Interviewer: The target is a DUF7352 domain-containing protein, with this sequence: MKLKIYKYPLTTKDSQVITLPAESTVLSIKNQHEVPVLYAAVNTACEIEGYVNIECRGTGQPLNGKEVAEITETLLFQNGNLALHFFAQKFPQVLRPKEVRN

The starting binder is a nanobody, numbered sequentially along its chain: QVQLQESGGGLVQPGGSLRLSCAASGFTGSILLSSWVRQAPGEGREWVSFIDVDSGYIYYADSVKGRFTIARDNVKNTLYLLMDSLKSDDTAVYYCAKIVRVSPTISDIYWGQGTQVTVSS

The predicted pose of the binder on its target:
């Protein structure tokens, strides 16, 4: 096991998925130089892919039930003029699919 | 445009069965996962089952193993969830979700609008 903290730049789409080692833990989402960034502790020796669902909503935007999360962060952009709310939930364990083609 | 439409939900007695369907259209990218996710009132989302499209690997949550079966029909472009031996704990809105890879680390996720399953005597 080789644990390191990695960062994963995000977009501001309403929904996205990040690929990372399956053996991982989401730590936080932060604004880094106007880019939303997810930080995770990952086992760099893990060759199995894992996935994190990320939902992003602006203040006042309706919620439709997809915004339940293990990690929730509100980030301020543009000197506080834009608030975006991020909801992250990790998928259950997923085997590495692309090495099993016939 | 991408569309996912769930159907087949309803009211059923404990021990009963249902088949959920998710018709998909408008996808142009590589689908990585096709999945069912449920959300009970006041609870978080639970990944019920998914198929890895390339490998054929199938995941089931422990709570549904042996009772639920995920299947697909590539001719109709439809994903199914066959639910047997239903319990009151299975009461939830069931969503179809498909994940499409965009880059090595980023994928898009597409959600249907959900279909209600209610298990009550």
């Amino acid at each position: 096991m080789k644990l390191k903290i990695y960062k994963y730049p995000l977009t501001t789409k309403d929904s996205q998925v990040i690929t990372l080692p399956a053996e991982s833990t989401v730590l936080s989402i932060k604004n880094q130089h106007e880019v939303p960034v997810l930080y995770a502790a990952v086992n760099t020796a893990c060759e199995i892919e894992g996935y994190v669902n990320i939902e992003c909503r602006g203040t006042g935007q309706p919620l439709n039930g997809k915004e339940v999360a293990e990690i929730t962060e509100t980030l301020l952009f543009q000197n506080g003029n834009l608030a975006l709310h991020f909801f992250a939930q990790k998928f259950p364990q997923v085997l590495r699919p692309k090495e099993v083609r016939n | 445009q991408v569309q996912l439409q769930e159907s087949g939900g309803g009211l059923v007695q404990p021990g009963g069965s249902l088949r959920l369907s998710c018709a998909a259209s408008g996808f142009t990218g590589s689908i990585l996962l096709s999945s069912w996710v449920r959300q009970a009132p006041g609870e978080g989302r639970e990944w019920v089952s998914f198929i890895d499209v390339d490998s054929g690997y199938i995941y089931y949550a422990d709570s549904v193993k042996g009772r639920f079966t995920i299947a697909r029909d590539n001719v109709k472009n439809t994903l199914y969830l066959l639910m047997d031996s239903l319990k009151s704990d299975d009461t939830a809105v069931y969503y179809c979700a498909k994940i499409v890879r965009v880059s090595p680390t980023i994928s898009d996720i597409y959600w249907g609008q959900g279909t209600q399953v209610t298990v009550s005597s």

Designer: All structures and binding changes here are computational predictions, not experimental observations.

Interviewer: What does Ile109Phe, in the binder's CDR3 loop, do?

Designer: The modelled interaction gets weaker. Ile109 rests against the target's Ser15, Gln16 and Val17. A rigid aromatic ring may be too bulky there, but this variant cannot be placed reliably on the target, so that is only an inference.

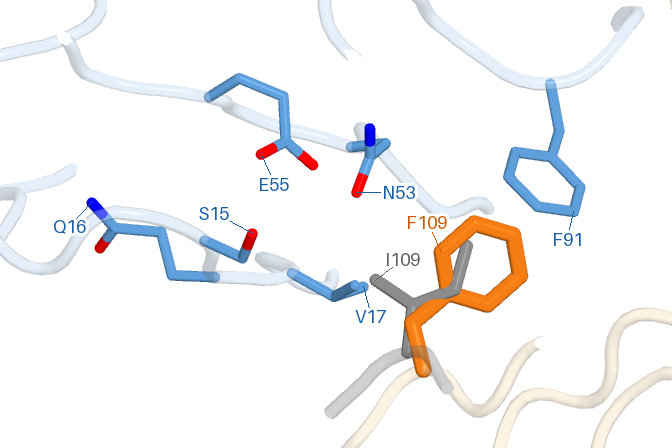
Ile109Phe near target Ser15, Gln16 and Val17, with the old side chain gray, the new one orange and target residues blue. Dashes in these pictures mark polar contacts in a single prediction; the text counts only contacts that most of the models share.

Interviewer: And Thr105Trp, in the same loop?

Designer: It is expected to reduce affinity. Thr105 makes a backbone-to-backbone hydrogen bond with the target's Thr19. Tryptophan might disturb that pairing, though its modelled position is too uncertain to tell. The starting design stays.

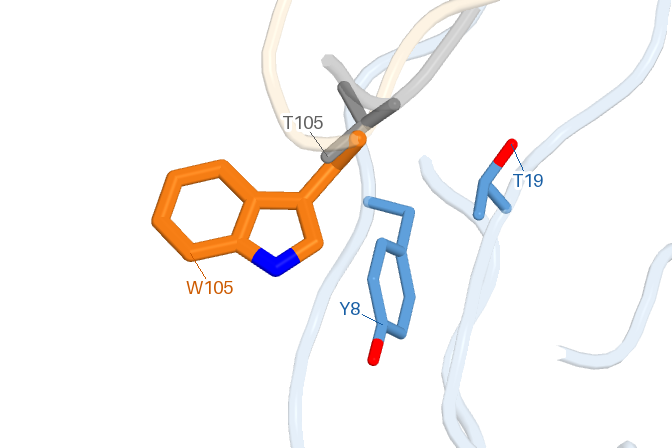
Thr105Trp beside target Tyr8 and Thr19.

Interviewer: What about Asp52Glu, in CDR2?

Designer: The modelled interaction gets much stronger, making this the best design so far. Asp52 has no consistent target contact, whereas glutamate, one carbon longer, lies against the target's Tyr51 and hydrogen-bonds to it. That reach apparently outweighs approaching the target's Glu49, another negative charge. The binder's Tyr57 also moves from target Leu95 to Val94.

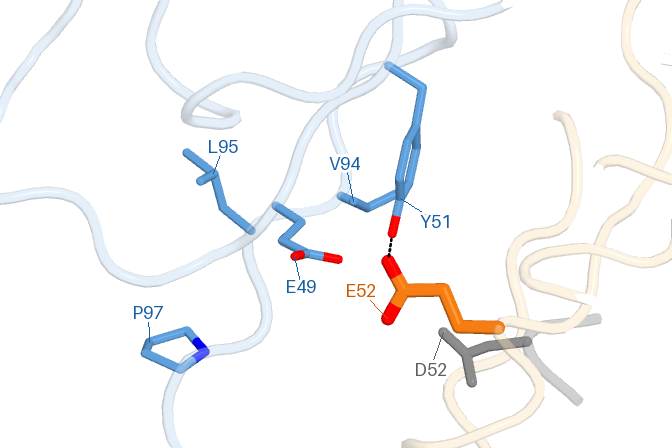
Asp52Glu with target Glu49, Tyr51, Val94 and Leu95.

Interviewer: With Glu52 in place, how does Ile109Leu fare?

Designer: It is predicted to be harmful, so isoleucine stays. Both isomers touch the target's Ser15, Gln16 and Val17. The binder's Trp47 gains contact with target Asn53, while its Tyr57 loses target Val94, an exchange that does not clearly explain the result.

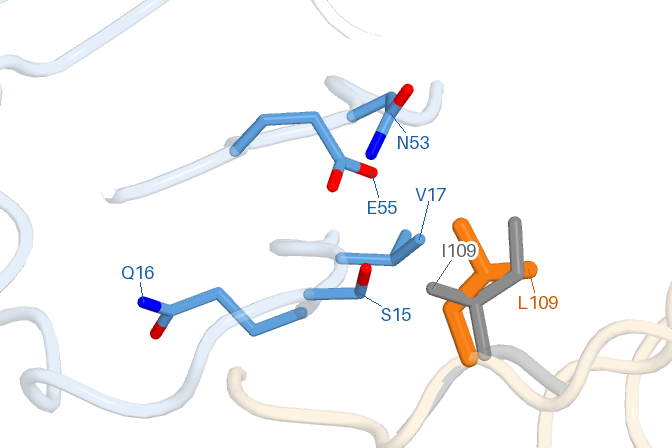
Ile109Leu with target Ser15, Gln16, Val17 and Asn53.

Interviewer: What happens with Ile99Ala, in CDR3?

Designer: This replacement is expected to enhance affinity, and it joins Glu52 in the best design so far. Isoleucine sits against the target's Val17, which alanine only grazes. However, the binder's Trp47, Ile106 and Asp108 gain packing with target Asn53, Thr11 and Lys13, respectively. Binder Ser107 stops packing against Val17, and Glu52 is no longer close to target Glu49. The smaller side chain may let its surroundings settle better.

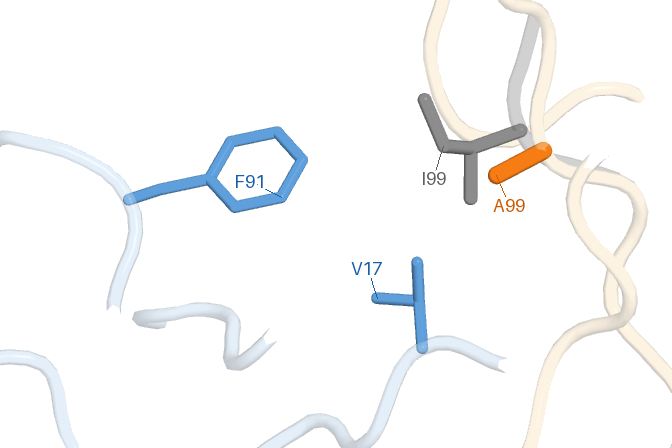
Ile99Ala beside target Val17 and Phe91.

Interviewer: How about Thr105Val, in CDR3?

Designer: The modelled interaction weakens. Valine has a methyl where threonine has a hydroxyl. It keeps the backbone bond to the target's Thr19 but leans on target Ile18 instead of Tyr8, and the binder's Ile106 loses target Thr11 and Ile18. Unsettling that neighbour may be the cost.

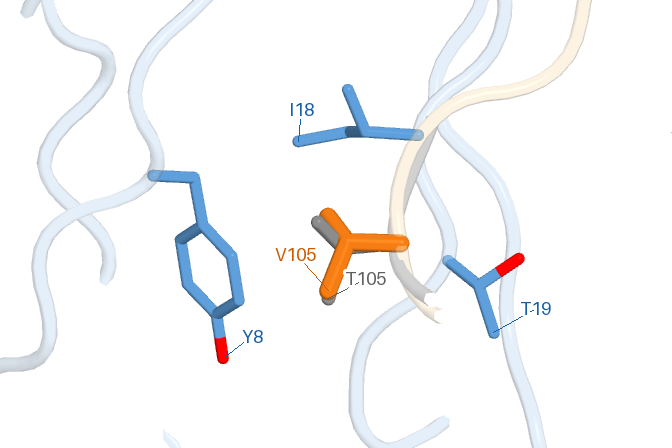
Thr105Val among target Tyr8, Ile18 and Thr19.

Interviewer: In CDR1, what does Leu33Tyr do?

Designer: It is expected to reduce affinity sharply. Either side chain contacts the target's Tyr51 and Phe91, and the only contact lost is between binder Ile106 and target Thr11. That hardly explains so large an effect, though this aromatic patch may accommodate leucine better than a bigger ring with a polar tip.

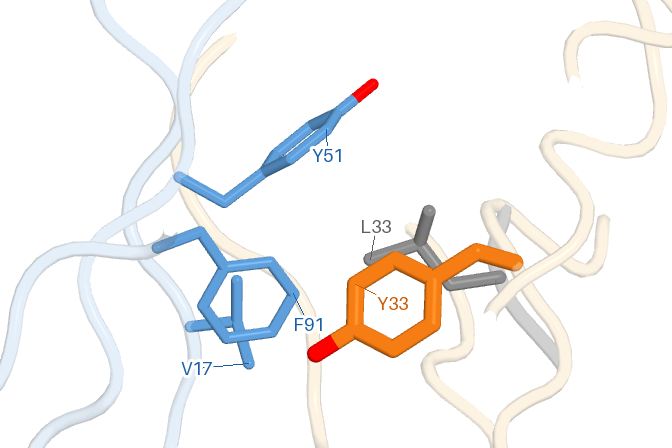
Leu33Tyr with target Val17, Tyr51 and Phe91.

Interviewer: And next door, Leu32Ala?

Designer: Predicted binding is essentially unchanged. Alanine gives up leucine's contact with the target's Tyr51, and binder Glu52 comes near target Glu49 again. The leucine contact therefore seems dispensable, but the replacement is not carried forward.

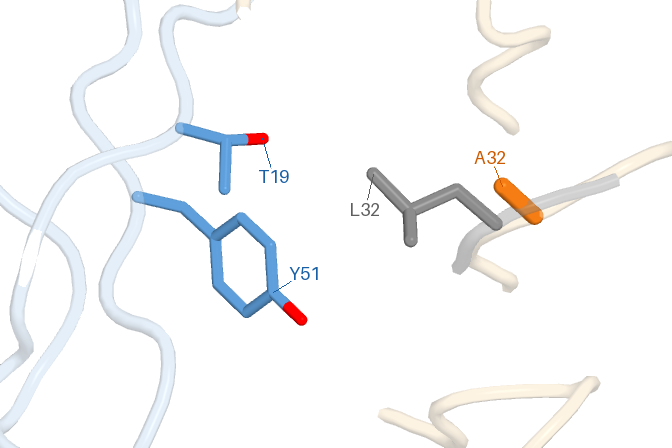
Leu32Ala near target Thr19 and Tyr51.

Interviewer: What comes of Phe50Met, in CDR2?

Designer: The modelled interaction gets much weaker. Methionine still reaches the target's Phe91, as phenylalanine does, but a flexible chain may be a poor substitute for one ring meeting another. The binder's Ile106 also comes away from target Thr11 and Ile18.

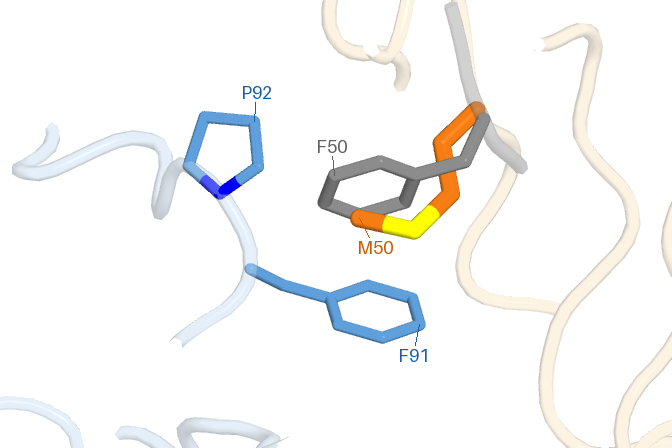
Phe50Met beside target Phe91 and Pro92.

Interviewer: What about Arg101Ile, in the binder's CDR3?

Designer: It is predicted to be harmless, with no gain either, so arginine stays. Its salt bridge to the target's Glu49 disappears, and isoleucine finds no lasting partner. Salt bridges often contribute little when water competes for the charges, which may apply here.

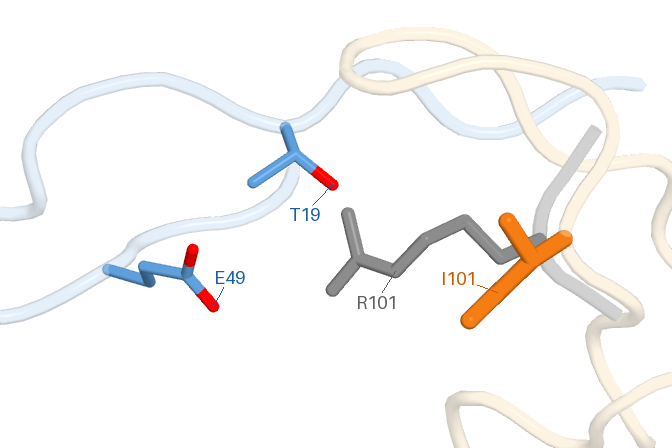
Arg101Ile with target Thr19 and Glu49.

Interviewer: How does Ser55Met, in CDR2, compare?

Designer: Affinity is expected to fall. Serine just brushes the target's Arg96, while methionine makes no stable contact. Binder Glu52 loses the salt bridge it has with Arg96 in the best design so far and approaches target Glu49, and binder Thr105 loses target Tyr8. The harm may thus be indirect.

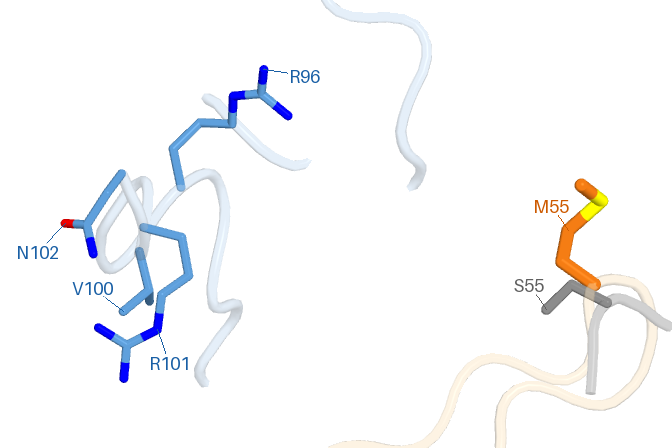
Ser55Met near target Arg96, Val100, Arg101 and Asn102.

Interviewer: And Ser107Met, in CDR3?

Designer: That is predicted to be harmful. The backbone hydrogen bond to the target's Val17 survives, and methionine adds packing against target Val17 and Tyr51. But the binder's Leu32, Tyr57 and Thr105 lose target Tyr51, Arg96 and Tyr8, respectively. The longer side chain seems to make its contacts at the expense of others.

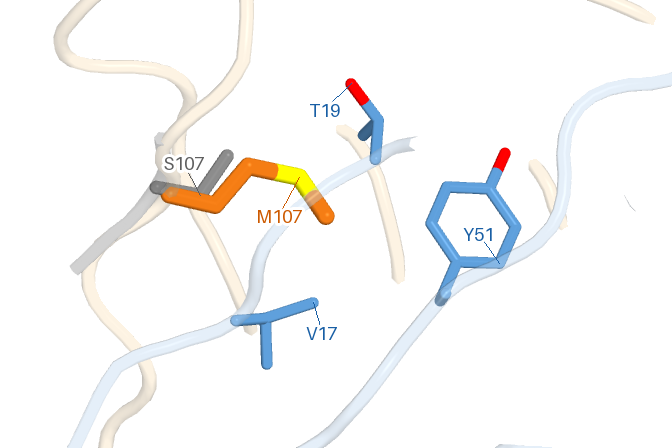
Ser107Met with target Val17, Thr19 and Tyr51.

Interviewer: Back in CDR2, what does Glu52Trp do?

Designer: It greatly weakens the modelled interaction. Tryptophan still lies against the target's Tyr51, but the hydrogen bond to it and the salt bridge to target Arg96 are gone. The binder shifts, its Tyr57 losing Arg96 and its Ile106 losing target Thr11. Taken with aspartate, this suggests the site needs a polar group at a particular reach more than it needs bulk.

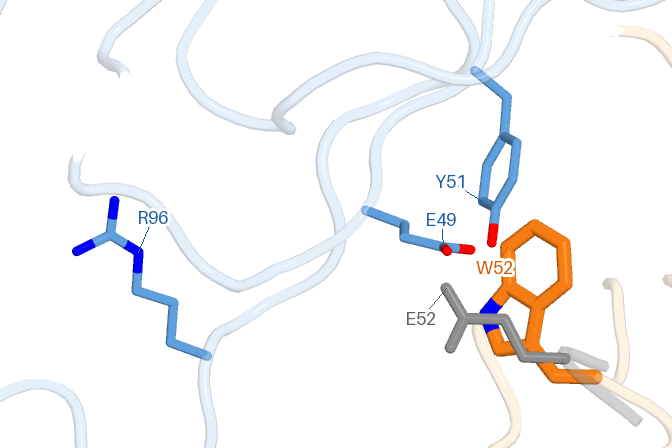
Glu52Trp among target Glu49, Tyr51 and Arg96.

Interviewer: What about Pro104Gln, in CDR3?

Designer: Expected affinity stays about level, and proline is retained. Both residues only skim the target's Thr19, and binder Glu52 moves near target Glu49. The loop does not appear to depend on proline's rigidity here.

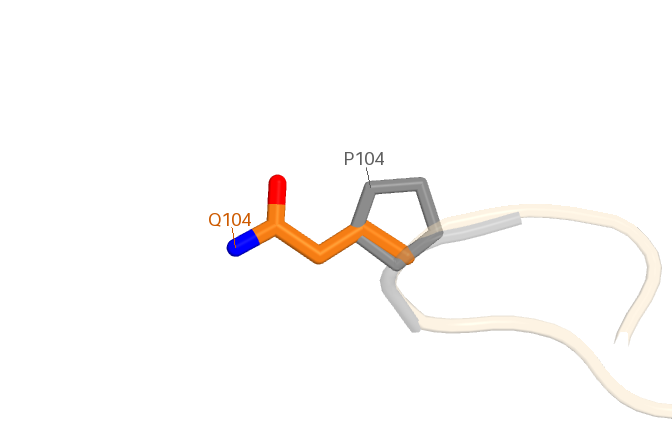
Pro104Gln, with no target residue close enough to be drawn.

Interviewer: How does Ile109Leu fare on the design carrying both Glu52 and Ala99?

Designer: Here it is predicted to be helpful, giving a new best design so far. Leucine keeps the packing against target Ser15, Gln16 and Val17 and adds a backbone hydrogen bond to Ser15. Binder Trp111 also hydrogen-bonds to Ser15, while binder Arg101 loses its salt bridge to target Glu49. Only Ile99Ala distinguishes this from the earlier leucine variant, so the effect depends on position 99. Perhaps alanine leaves room for the loop to draw closer to the target strand.

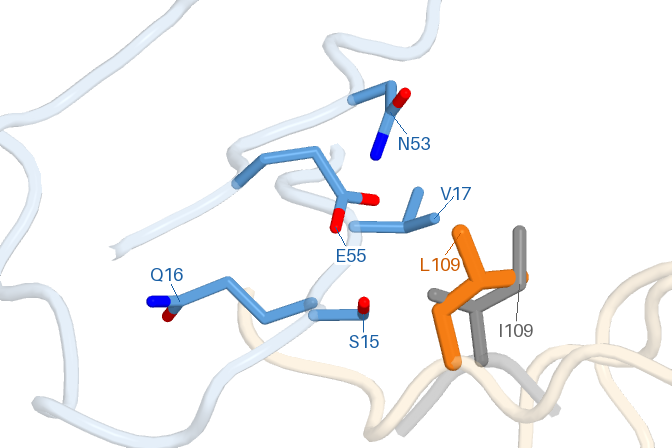
Ile109Leu beside target Ser15, Gln16, Val17 and Glu55.

Interviewer: From there, what does Leu33Asp do in CDR1?

Designer: It is predicted to be very harmful. Aspartate forms a salt bridge with the target's Arg96 but abandons leucine's packing against target Tyr51 and Phe91. Binder Glu52 lets go of Tyr51 and pairs with the target's Arg101, and binder Tyr95 loses target Lys66. New charge pairs apparently cannot make up for leaving the aromatic patch.

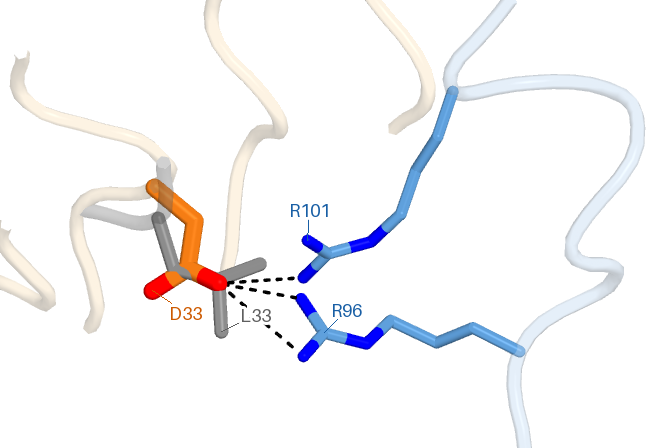
Leu33Asp near target Arg96 and Arg101, with the old binder laid onto the new pose.

Interviewer: And Tyr57Val, in CDR2?

Designer: The modelled interaction is about as strong as before, so tyrosine stays. It has only a glancing contact with the target's Val100, whereas valine rests on target Val94, as binder Phe50 now does too. This extra nonpolar contact seems to add little.

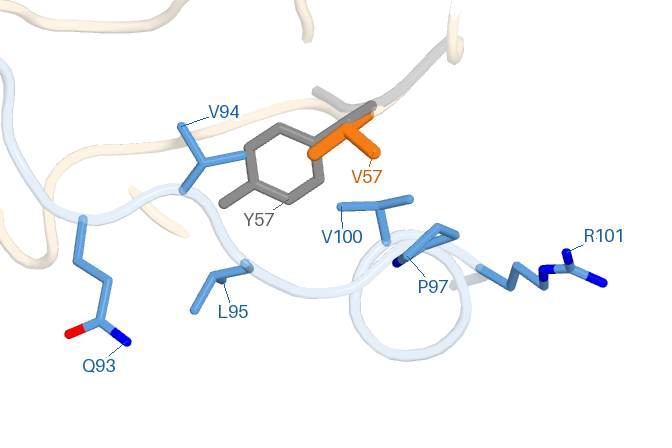
Tyr57Val with target Val94, Leu95, Pro97 and Val100.

Interviewer: What happens with Leu109Val, in CDR3?

Designer: It is expected to reduce affinity. Valine preserves the backbone bond to the target's Ser15 and the contacts with Ser15, Gln16 and Val17. However, binder Tyr95 loses target Lys66, and binder Ala99 loses its packing against Val17. The shorter side chain may fill this region less snugly.

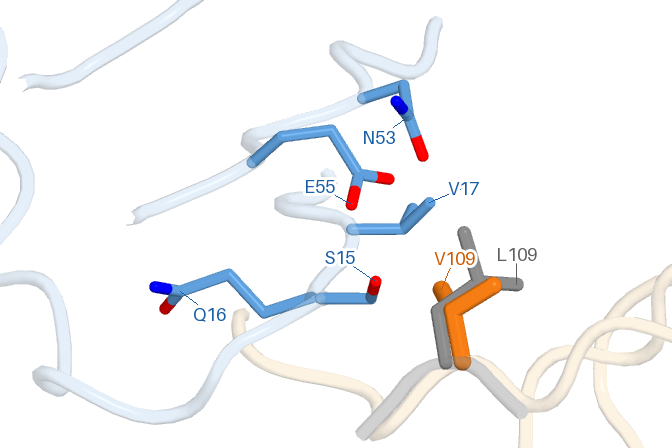
Leu109Val near target Ser15, Gln16 and Val17.

Interviewer: Which design comes out best overall?

Designer: The one carrying Asp52Glu, Ile99Ala and Ile109Leu. Its modelled interaction is much stronger than the starting design's, and its interface is predicted with confidence. Its sequence is: QVQLQESGGGLVQPGGSLRLSCAASGFTGSILLSSWVRQAPGEGREWVSFIEVDSGYIYYADSVKGRFTIARDNVKNTLYLLMDSLKSDDTAVYYCAKAVRVSPTISDLYWGQGTQVTVSS

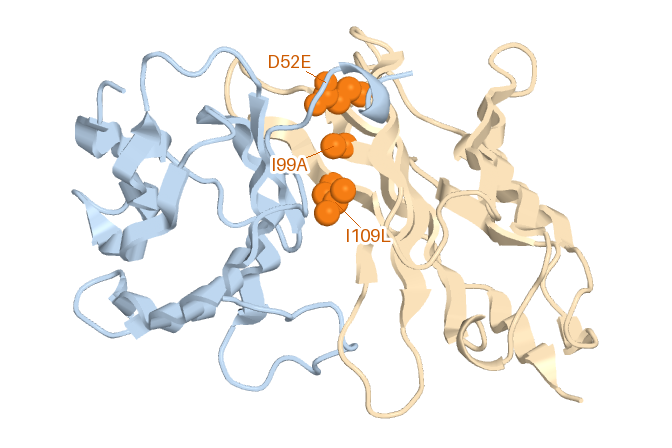
The whole final complex, with the target pale blue, the binder pale orange and the side chains that differ from the start as orange spheres.

Interviewer: So what does this target want from a binder?

Designer: The predictions favor a CDR3 whose backbone pairs with the target's strand, through binder positions 105, 107 and 109 facing Thr19, Val17 and Ser15. Side chains still matter along that pairing. Threonine is preferred to valine or tryptophan at 105, and serine to methionine at 107. Position 99 favors the small alanine, and with it in place, leucine suits 109 better than isoleucine or valine.

They also favor covering the target's Tyr51 and Phe91, with leucine at binder position 33, an aromatic phenylalanine at 50, and a glutamate at 52 long enough to hydrogen-bond to Tyr51. The largest predicted changes all arise at these positions. The binder's Ile106 and Asp108 and its framework residues Arg45, Trp47, Tyr95 and Trp111 also contact the target, although no variant tests them directly.

Binder positions 32, 57, 101 and 104 tolerate the replacements tried. The predictions argue against a charge or a large polar ring at 33, losing the ring at 50, and adding bulk at 52, 55, 105, 107 or 109, even where the new side chain makes contacts of its own.